# Side-chain swaps in a minibinder against UPF0234 protein CVT63_03710

An aspartate on a helix, next in sequence to a tyrosine, marks the site considered here on CVT63_03710, a UPF0234 protein from Actinomycetota. A helical minibinder of 77 residues is modelled against it.

Target sequence, possibly one domain of the protein: MASGDSSFDIVSKVDIPELDNALNQARKEIDNRYDFKGAGSRIESTHETITAHSADEFHLNAIIEVIETRLTRRNVPIKAISWGAVQPGSKGTVKREAAILQGIDQDKAREITKFIKGVDKKINVTIQKDQVRVSSKSKDSLQNVIKAVKEHDFVLPLQFSNYR

Starting binder: NIVEEILEELSGIDLTEEEREIVKKAIFIVSQTIIAIYQRLRASESDGSLSAEEKAKYRKIIKVLKIMIKLGNRLLQ

Predicted structure:
Amino acid sequence: MASGDSSFDIVSKVDIPELDNALNQARKEIDNRYDFKGAGSRIESTHETITAHSADEFHLNAIIEVIETRLTRRNVPIKAISWGAVQPGSKGTVKREAAILQGIDQDKAREITKFIKGVDKKINVTIQKDQVRVSSKSKDSLQNVIKAVKEHDFVLPLQFSNYR
Amino acid sequence: NIVEEILEELSGIDLTEEEREIVKKAIFIVSQTIIAIYQRLRASESDGSLSAEEKAKYRKIIKVLKIMIKLGNRLLQ
């Protein structure tokens, strides 16, 4: 990259400690609410997944609403949480699993690259392992790309960093 | 809309401790009723004991009970 070029990185980062804090708050709320009493509700998590369990779809979806509210309150973007379909759980119960989307996968990176090239063909876009680097000799071009990327829903929370 | 207006009016109501306990019990009973309805619907998938029309009636009842829980929870806030 030439010393005269400007650049930035497009990233998607999830603050795992804050996510864990939000989930603990969600567990406390579920434990205290009378509409969850007797529903067998629980929230399990790893570094990569969240699993909600309950007696039926009504309570299960209510748990997900609690989770998403607590995430939002702690500034964890809910777009980073990708919920799957309702699945059967143990005898008569239901569950839903979510992936915690950390970083930008290769398919999404190619989508972002194609979009940016559609905005300005002259901009250099480099896919790096879990992020996308954008560079140009024109700062105005980069600002236009930032605006366009912010306005487009990639179904992933994106942050802009490492301005050079 | 009308539901959002009702919810806003409910948040301004100050309940006594006795009234709060009644609301909590009502929420619990409604929630247990929803659990029972889902259990019945799930069992019917195995034994075919409910018609499509009967299942639709149960799902409509769940919608009403869901609103009751939402209203009750707003009163307790």
């Amino acid at each position: 990259m030439a010393s005269g070029d400007s650049s930035f990185d497009i990233v998607s980062k999830v603050d795992i400690p804050e996510l864990d804090n939000a989930l603990n708050q969600a567990r406390k709320e579920i434990d205290n609410r009378y509409d969850f009493k007797g529903a067998g509700s629980r929230i399990e998590s790893t570094h990569e997944t969240i699993t909600a369990h309950s007696a039926d779809e009504f309570h299960l979806n209510a748990i997900i609403e609690v989770i998403e509210t607590r995430l939002t309150r702690r500034n964890v973007p809910i777009k980073a949480i990708s919920w799957g379909a309702v699945q059967p759980g143990s005898k008569g119960t239901v569950k839903r699993e979510a992936a915690i989307l950390q970083g930008i996968d290769q398919d999404k990176a190619r989508e972002i690259t194609k979009f940016i090239k559609g905005v300005d063909k002259k901009i250099n876009v480099t896919i790096q392992k879990d992020q996308v680097r954008v560079s140009s000799k024109s700062k105005d071009s980069l600002q236009n790309v930032i605006k366009a990327v912010k306005e487009h829903d990639f179904v992933l929370p994106l942050q802009f960093s490492n301005y050079r | 809309n009308i539901v959002e207006e009702i919810l806003e009016e409910l948040s301004g109501i100050d309940l006594t401790e006795e009234e709060r306990e009644i609301v909590k019990k009502a929420i619990f009973i409604v929630s247990q009723t929803i659990i029972a309805i889902y259990q019945r619907l799930r069992a019917s998938e195995s034994d075919g004991s409910l018609s499509a029309e009967e299942k639709a009636k149960y799902r409509k009842i769940i919608k009403v009970l869901k609103i009751m829980i939402k209203l009750g929870n707003r009163l307790l806030q």

All structures are computed, and effects on binding are judged by a model rather than measured. Each variant is compared with the parent sequence, the best design at that point. Residues belong to the binder unless assigned to the target.

Initially, the aspartate, target D35, forms hydrogen bonds with S31 on binder helix 2 and N73 on helix 3. Helix 2 runs across the site, from K24 against target Y34 to R42 against target G92.

## I27H, Q32N and I69A

With I27H, Q32N and I69A, predicted binding is much weaker. In the parent sequence, I27 lies against target Y34 and D35, I69 against target D35 and F58, and Q32 grazes a target loop. The variant cannot be placed reliably. Losing both hydrophobic isoleucines is a plausible cause, though the swaps cannot be separated.

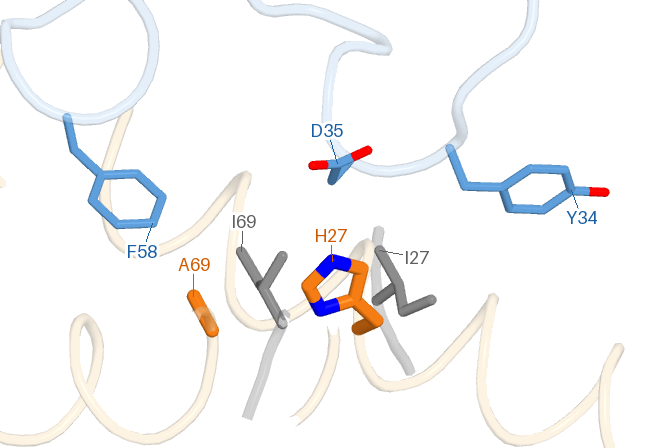
I27H and I69A near target Y34, D35 and F58, with old side chains gray, new ones orange and target residues blue. In every panel, a dashed line is a polar contact in that particular model; some don't hold up in repeat predictions, and the text doesn't count them.

## F28Y and N73H

The variant carrying F28Y and N73H scores below the parent sequence. On helix 2, tyrosine rests on target K37 as phenylalanine does. H73 keeps a hydrogen bond to target D35 and adds one to target R33, so the contacts do not explain the decline.

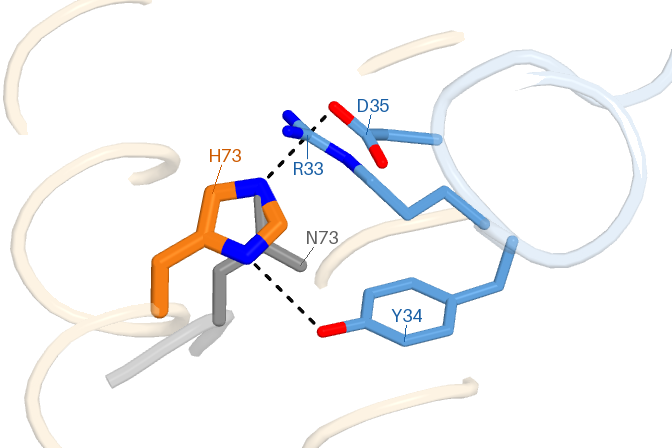
N73H beside target R33, Y34 and D35.

## E4D, I27V and L71F

Together, E4D, I27V and L71F are predicted to boost binding, and all are carried forward. Only position 27 steadily touches the target, and the smaller valine still meets target Y34 and D35. Elsewhere, I35 trades target A39 for target D56 and N73 gains target R33, while S31 loses its bond to target H59 and Y38 its contact with target D56. The binder may be settling differently, but no single swap can be credited.

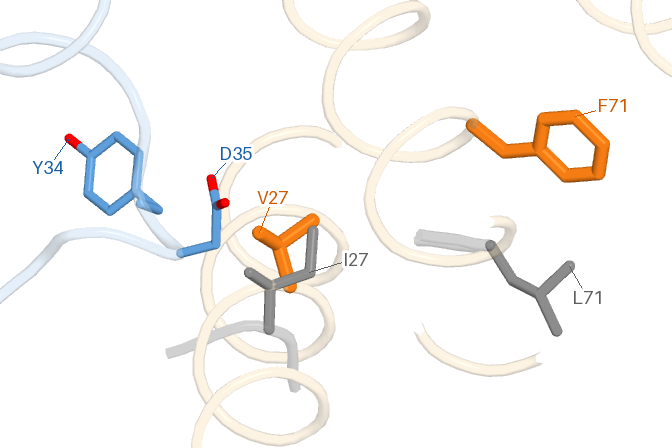
I27V and L71F, shown with target Y34 and D35.

## K24M, S31V and I35S

Combining K24M, S31V and I35S on helix 2 gives much weaker predicted binding. M24 still touches target Y34. V31 contacts target D35 and F58, but lacks the hydroxyl for serine's bond to the target backbone. S35 bonds to target D56, replacing isoleucine's packing against target D56 and H59. Reversing the polar and hydrophobic character of these neighbours probably costs more than the new contacts return.

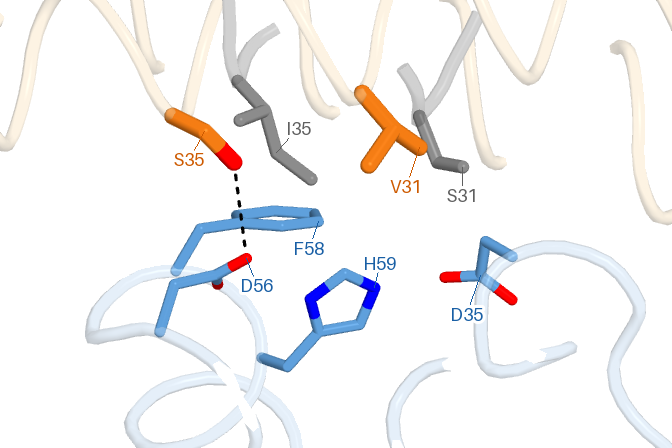
S31V and I35S among target D35, D56, F58 and H59.

## V30A and K66G

The pair V30A and K66G outperforms the parent sequence in silico, and both swaps are kept. Position 30 has no steady target contact, while glycine at 66, on helix 3, gives up nearly all of lysine's contact with target F58. Meanwhile S31 regains its bond to target H59, I34 reaches that same histidine, and Q32 bonds to the backbone of target K37, although I35 loses target D56 and N73 loses target R33. Less bulk may let helix 2 sit more favorably.

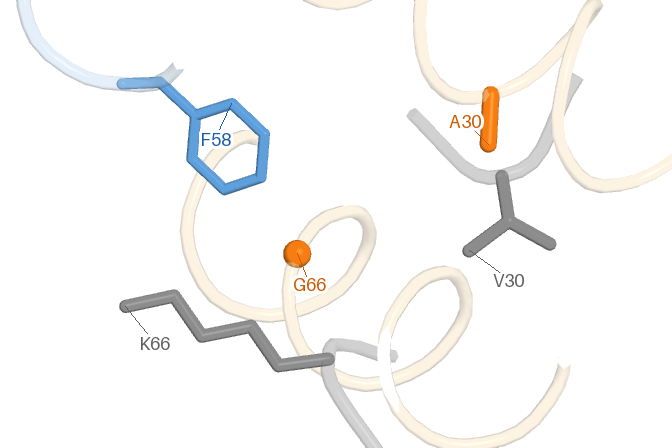
K66G and V30A, shown with target F58.

## D14E and Q32R

After D14E and Q32R, predicted binding is essentially unchanged, and the parent sequence stays. Position 14 lies in a loop without steady target contact. Arginine at 32 moves the hydrogen bond from the backbone of target K37 to that of target G38, apparently an even exchange.

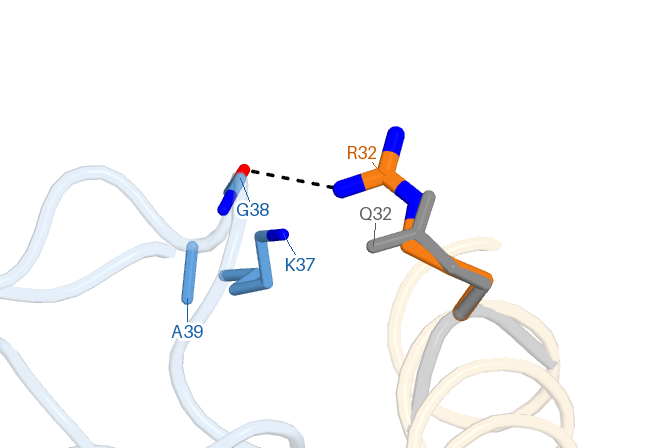
Q32R beside target K37, G38 and A39.

## K24R, Q32G and Y38F

The variant with K24R, Q32G and Y38F scores about level with the parent sequence and is not adopted. R24 still leans on target Y34, and F38, on helix 2, retains tyrosine's contacts with target D56 and F58. Glycine forfeits the bond to target K37. Both that bond and the Y38 hydroxyl therefore seem dispensable.

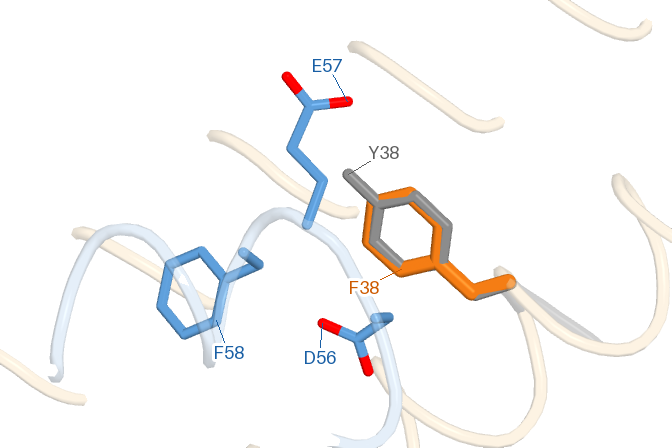
Y38F next to target D56, E57 and F58.

## K24E and N73E

Introducing K24E and N73E is predicted to diminish binding sharply. The parent sequence sets K24 against target Y34 and bonds N73 to target D35; the variant has no dependable bound arrangement. Glutamate at 73 would replace a hydrogen-bond donor with a negative charge beside the aspartate. Repulsion is a reasonable inference, though K24E may contribute.

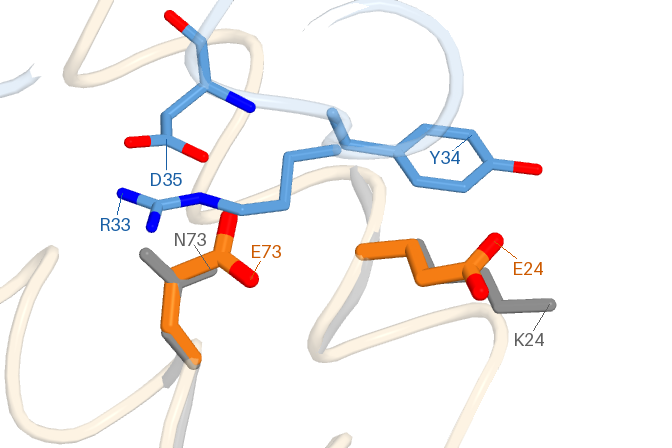
N73E and K24E laid onto the parent sequence's pose, near target R33, Y34 and D35.

## K24Y and I34E

With K24Y and I34E, the binder is predicted to bind far worse, and its position on the target becomes uncertain. I34, on helix 2, normally lies against the rings of target F58 and H59, where glutamate would probably shed water at considerable cost. The effect of replacing lysine with a bulky ring beside target Y34 cannot be separated from this.

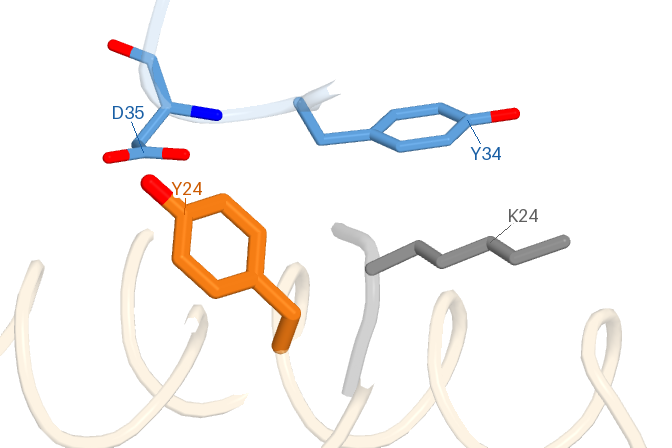
K24Y superimposed on the parent sequence's pose, beside target Y34 and D35.

## I34F and K70L

The combination of I34F and K70L scores far below the parent sequence. F34 keeps contact with target F58 and H59 and adds target D56, while Y38 loses target F58. Position 70, on helix 3, has no steady target contact in either form. The ring may be too bulky for the space that isoleucine fills.

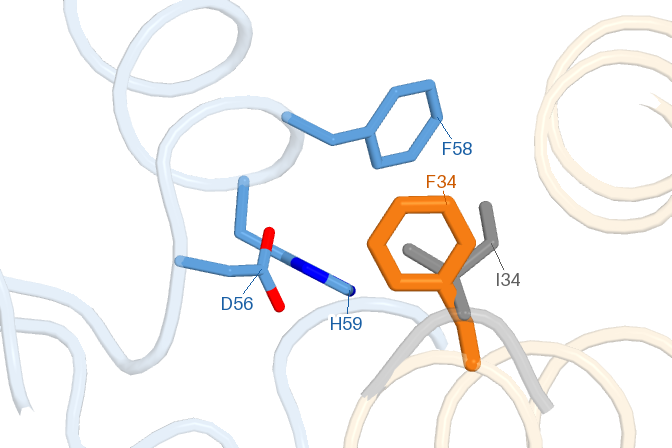
I34F against target D56, F58 and H59.

## S31D, I35V and N73S

Predicted binding is far weaker with S31D, I35V and N73S, and no trustworthy complex emerges. Aspartate at 31 would put a like charge against target D35, where serine bonds to the backbone. Valine may reach target A39 and H59 less well than I35, and S73 may be too short to preserve asparagine's bond to target D35.

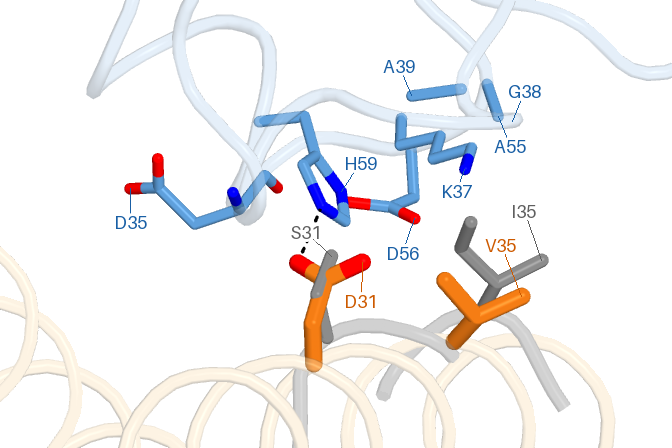
S31D and I35V with surrounding target residues, including D35, A39 and H59.

## S31H and I69R

The variant bearing S31H and I69R underperforms severely in silico. S31 ordinarily links target D35 and H59, and I69 spans target D35 and F58; the new contacts cannot be assigned with confidence. Both replacements are larger, so crowding may outweigh any attraction between arginine and the target aspartate.

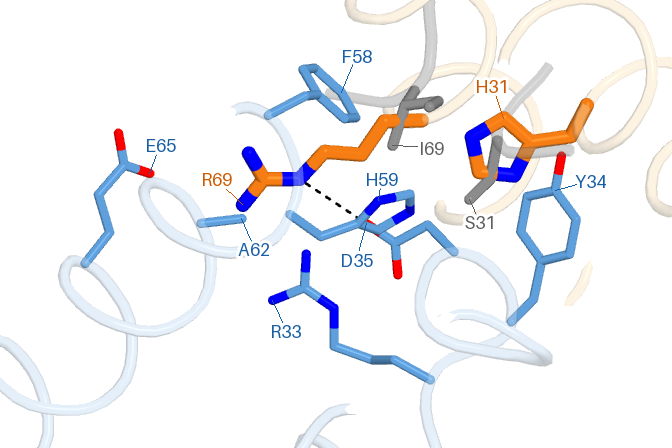
I69R and S31H amid target residues including D35, F58 and H59.

## Q32L and I69T

Swapping in Q32L and I69T weakens predicted binding. Leucine only brushes target K37 and loses the backbone bond, while threonine keeps target D35 but no longer reaches target F58. Because the Q32G variant tolerates losing that bond, the smaller, more polar residue at 69 is the likelier cause.

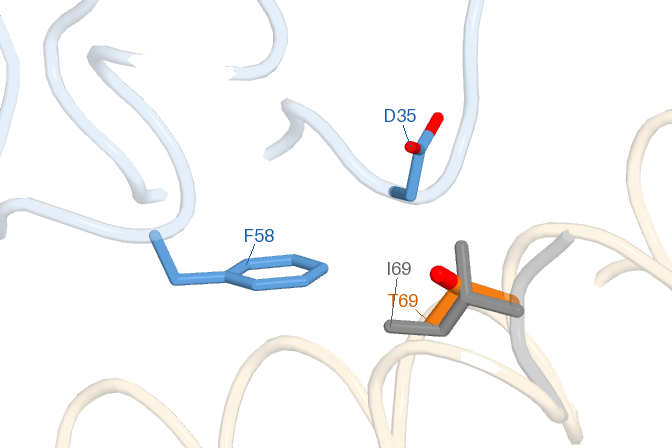
I69T beside target D35 and F58.

## R42L and K70L

With R42L and K70L, the design scores below the parent sequence. L42 still touches target G92, but its side chain cannot donate arginine's hydrogen bond to that backbone. The missing bond may matter. However, Y38 again loses target F58, as in the earlier K70L variant, so an indirect effect of K70L remains possible.

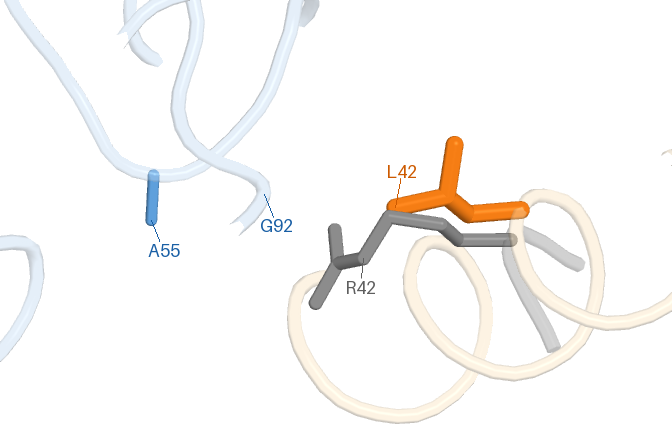
R42L near target A55 and G92.

## K24R, I34V and I69V

The swaps K24R, I34V and I69V are together predicted to diminish binding. Each position keeps its target partners, although Q32 loses its bond to target K37. Since K24R also appears in a neutral variant, suspicion falls on the valines, each a carbon smaller than isoleucine and perhaps less snug around target F58.

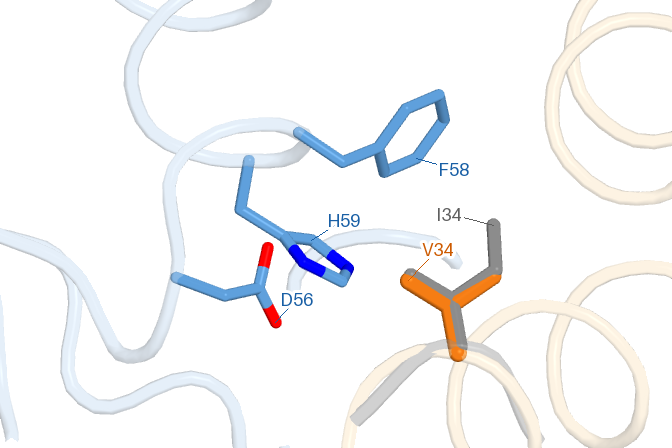
I34V beside target D56, F58 and H59.

## F28E, Y38D and R42N

A binder with F28E, Y38D and R42N is predicted to bind worse. E28 adds a salt bridge to the existing contact with target K37, but D38 replaces an aromatic ring with a negative charge close to target D56 and loses target F58. N42 bonds to target G92 without arginine's packing. Repulsion and lost packing plausibly outweigh the salt bridge.

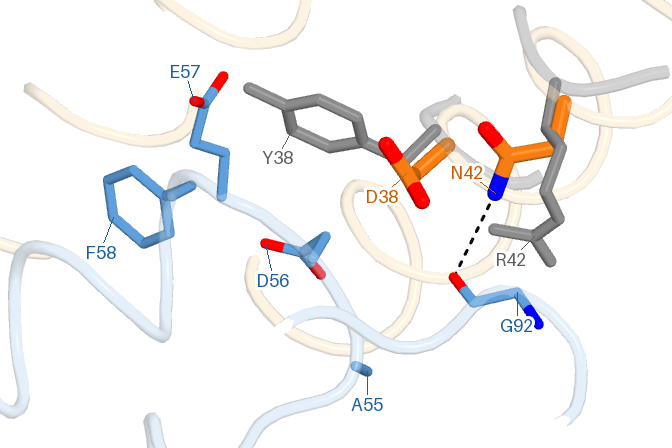
Y38D and R42N near target residues including D56, F58 and G92.

## E9A and V27I

Making E9A and V27I leaves predicted binding about the same, and neither is retained. Position 9, on helix 1, has no steady target contact. Restored isoleucine meets target Y34 and D35 as valine does, suggesting that either suits position 27 and that I27V alone may not explain the earlier gain.

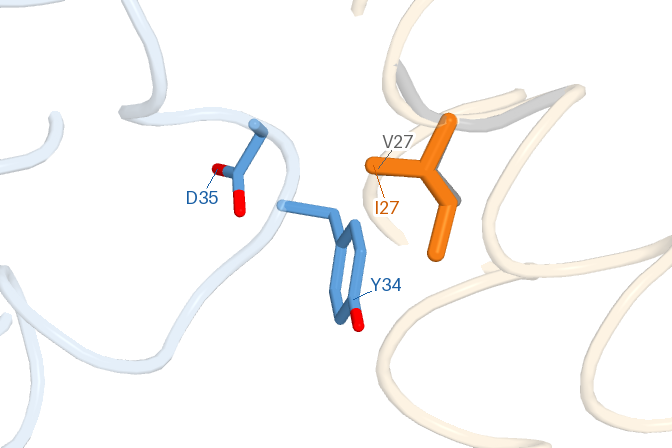
V27I against target Y34 and D35.

## The resulting design and the preferences of the site

The best design carries E4D, I27V, V30A, K66G and L71F. It is predicted to bind far better than the starting binder, and its interface is modelled with confidence.

Final sequence: NIVDEILEELSGIDLTEEEREIVKKAVFIASQTIIAIYQRLRASESDGSLSAEEKAKYRKIIKVLGIMIKFGNRLLQ

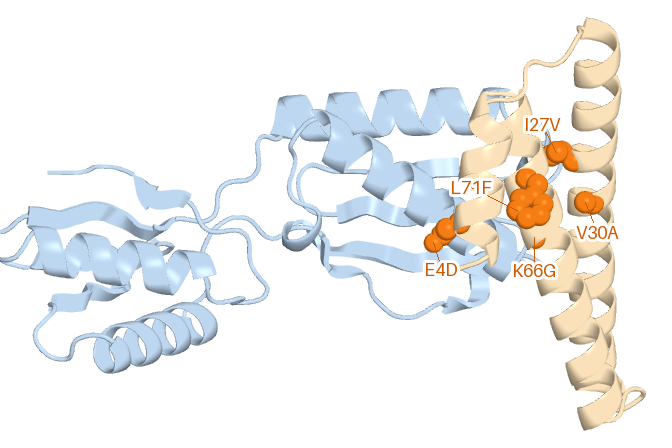
The final complex, with the target pale blue, the binder pale orange and side chains that differ from the start as orange spheres.

Because the swaps come in groups, preferences at single positions remain inferences. Around target D35, the predictions favor compact, neutral hydrogen-bonding residues: serine at 31 and asparagine at 73. Around target F58 and H59, they favor isoleucine at 34, 35 and 69, with an aromatic ring at 38. At the edges, they favor lysine or arginine at 24 and valine or isoleucine at 27 against target Y34, phenylalanine at 28 against target K37, and arginine at 42 against target G92. Position 32 is permissive, and small residues at 30 and 66 are favored as a pair.

The predictions disfavor acidic side chains near target D35 or D56, larger residues at 31, and replacing the central isoleucines with anything shorter, bulkier or more polar, even where the replacement makes a new contact.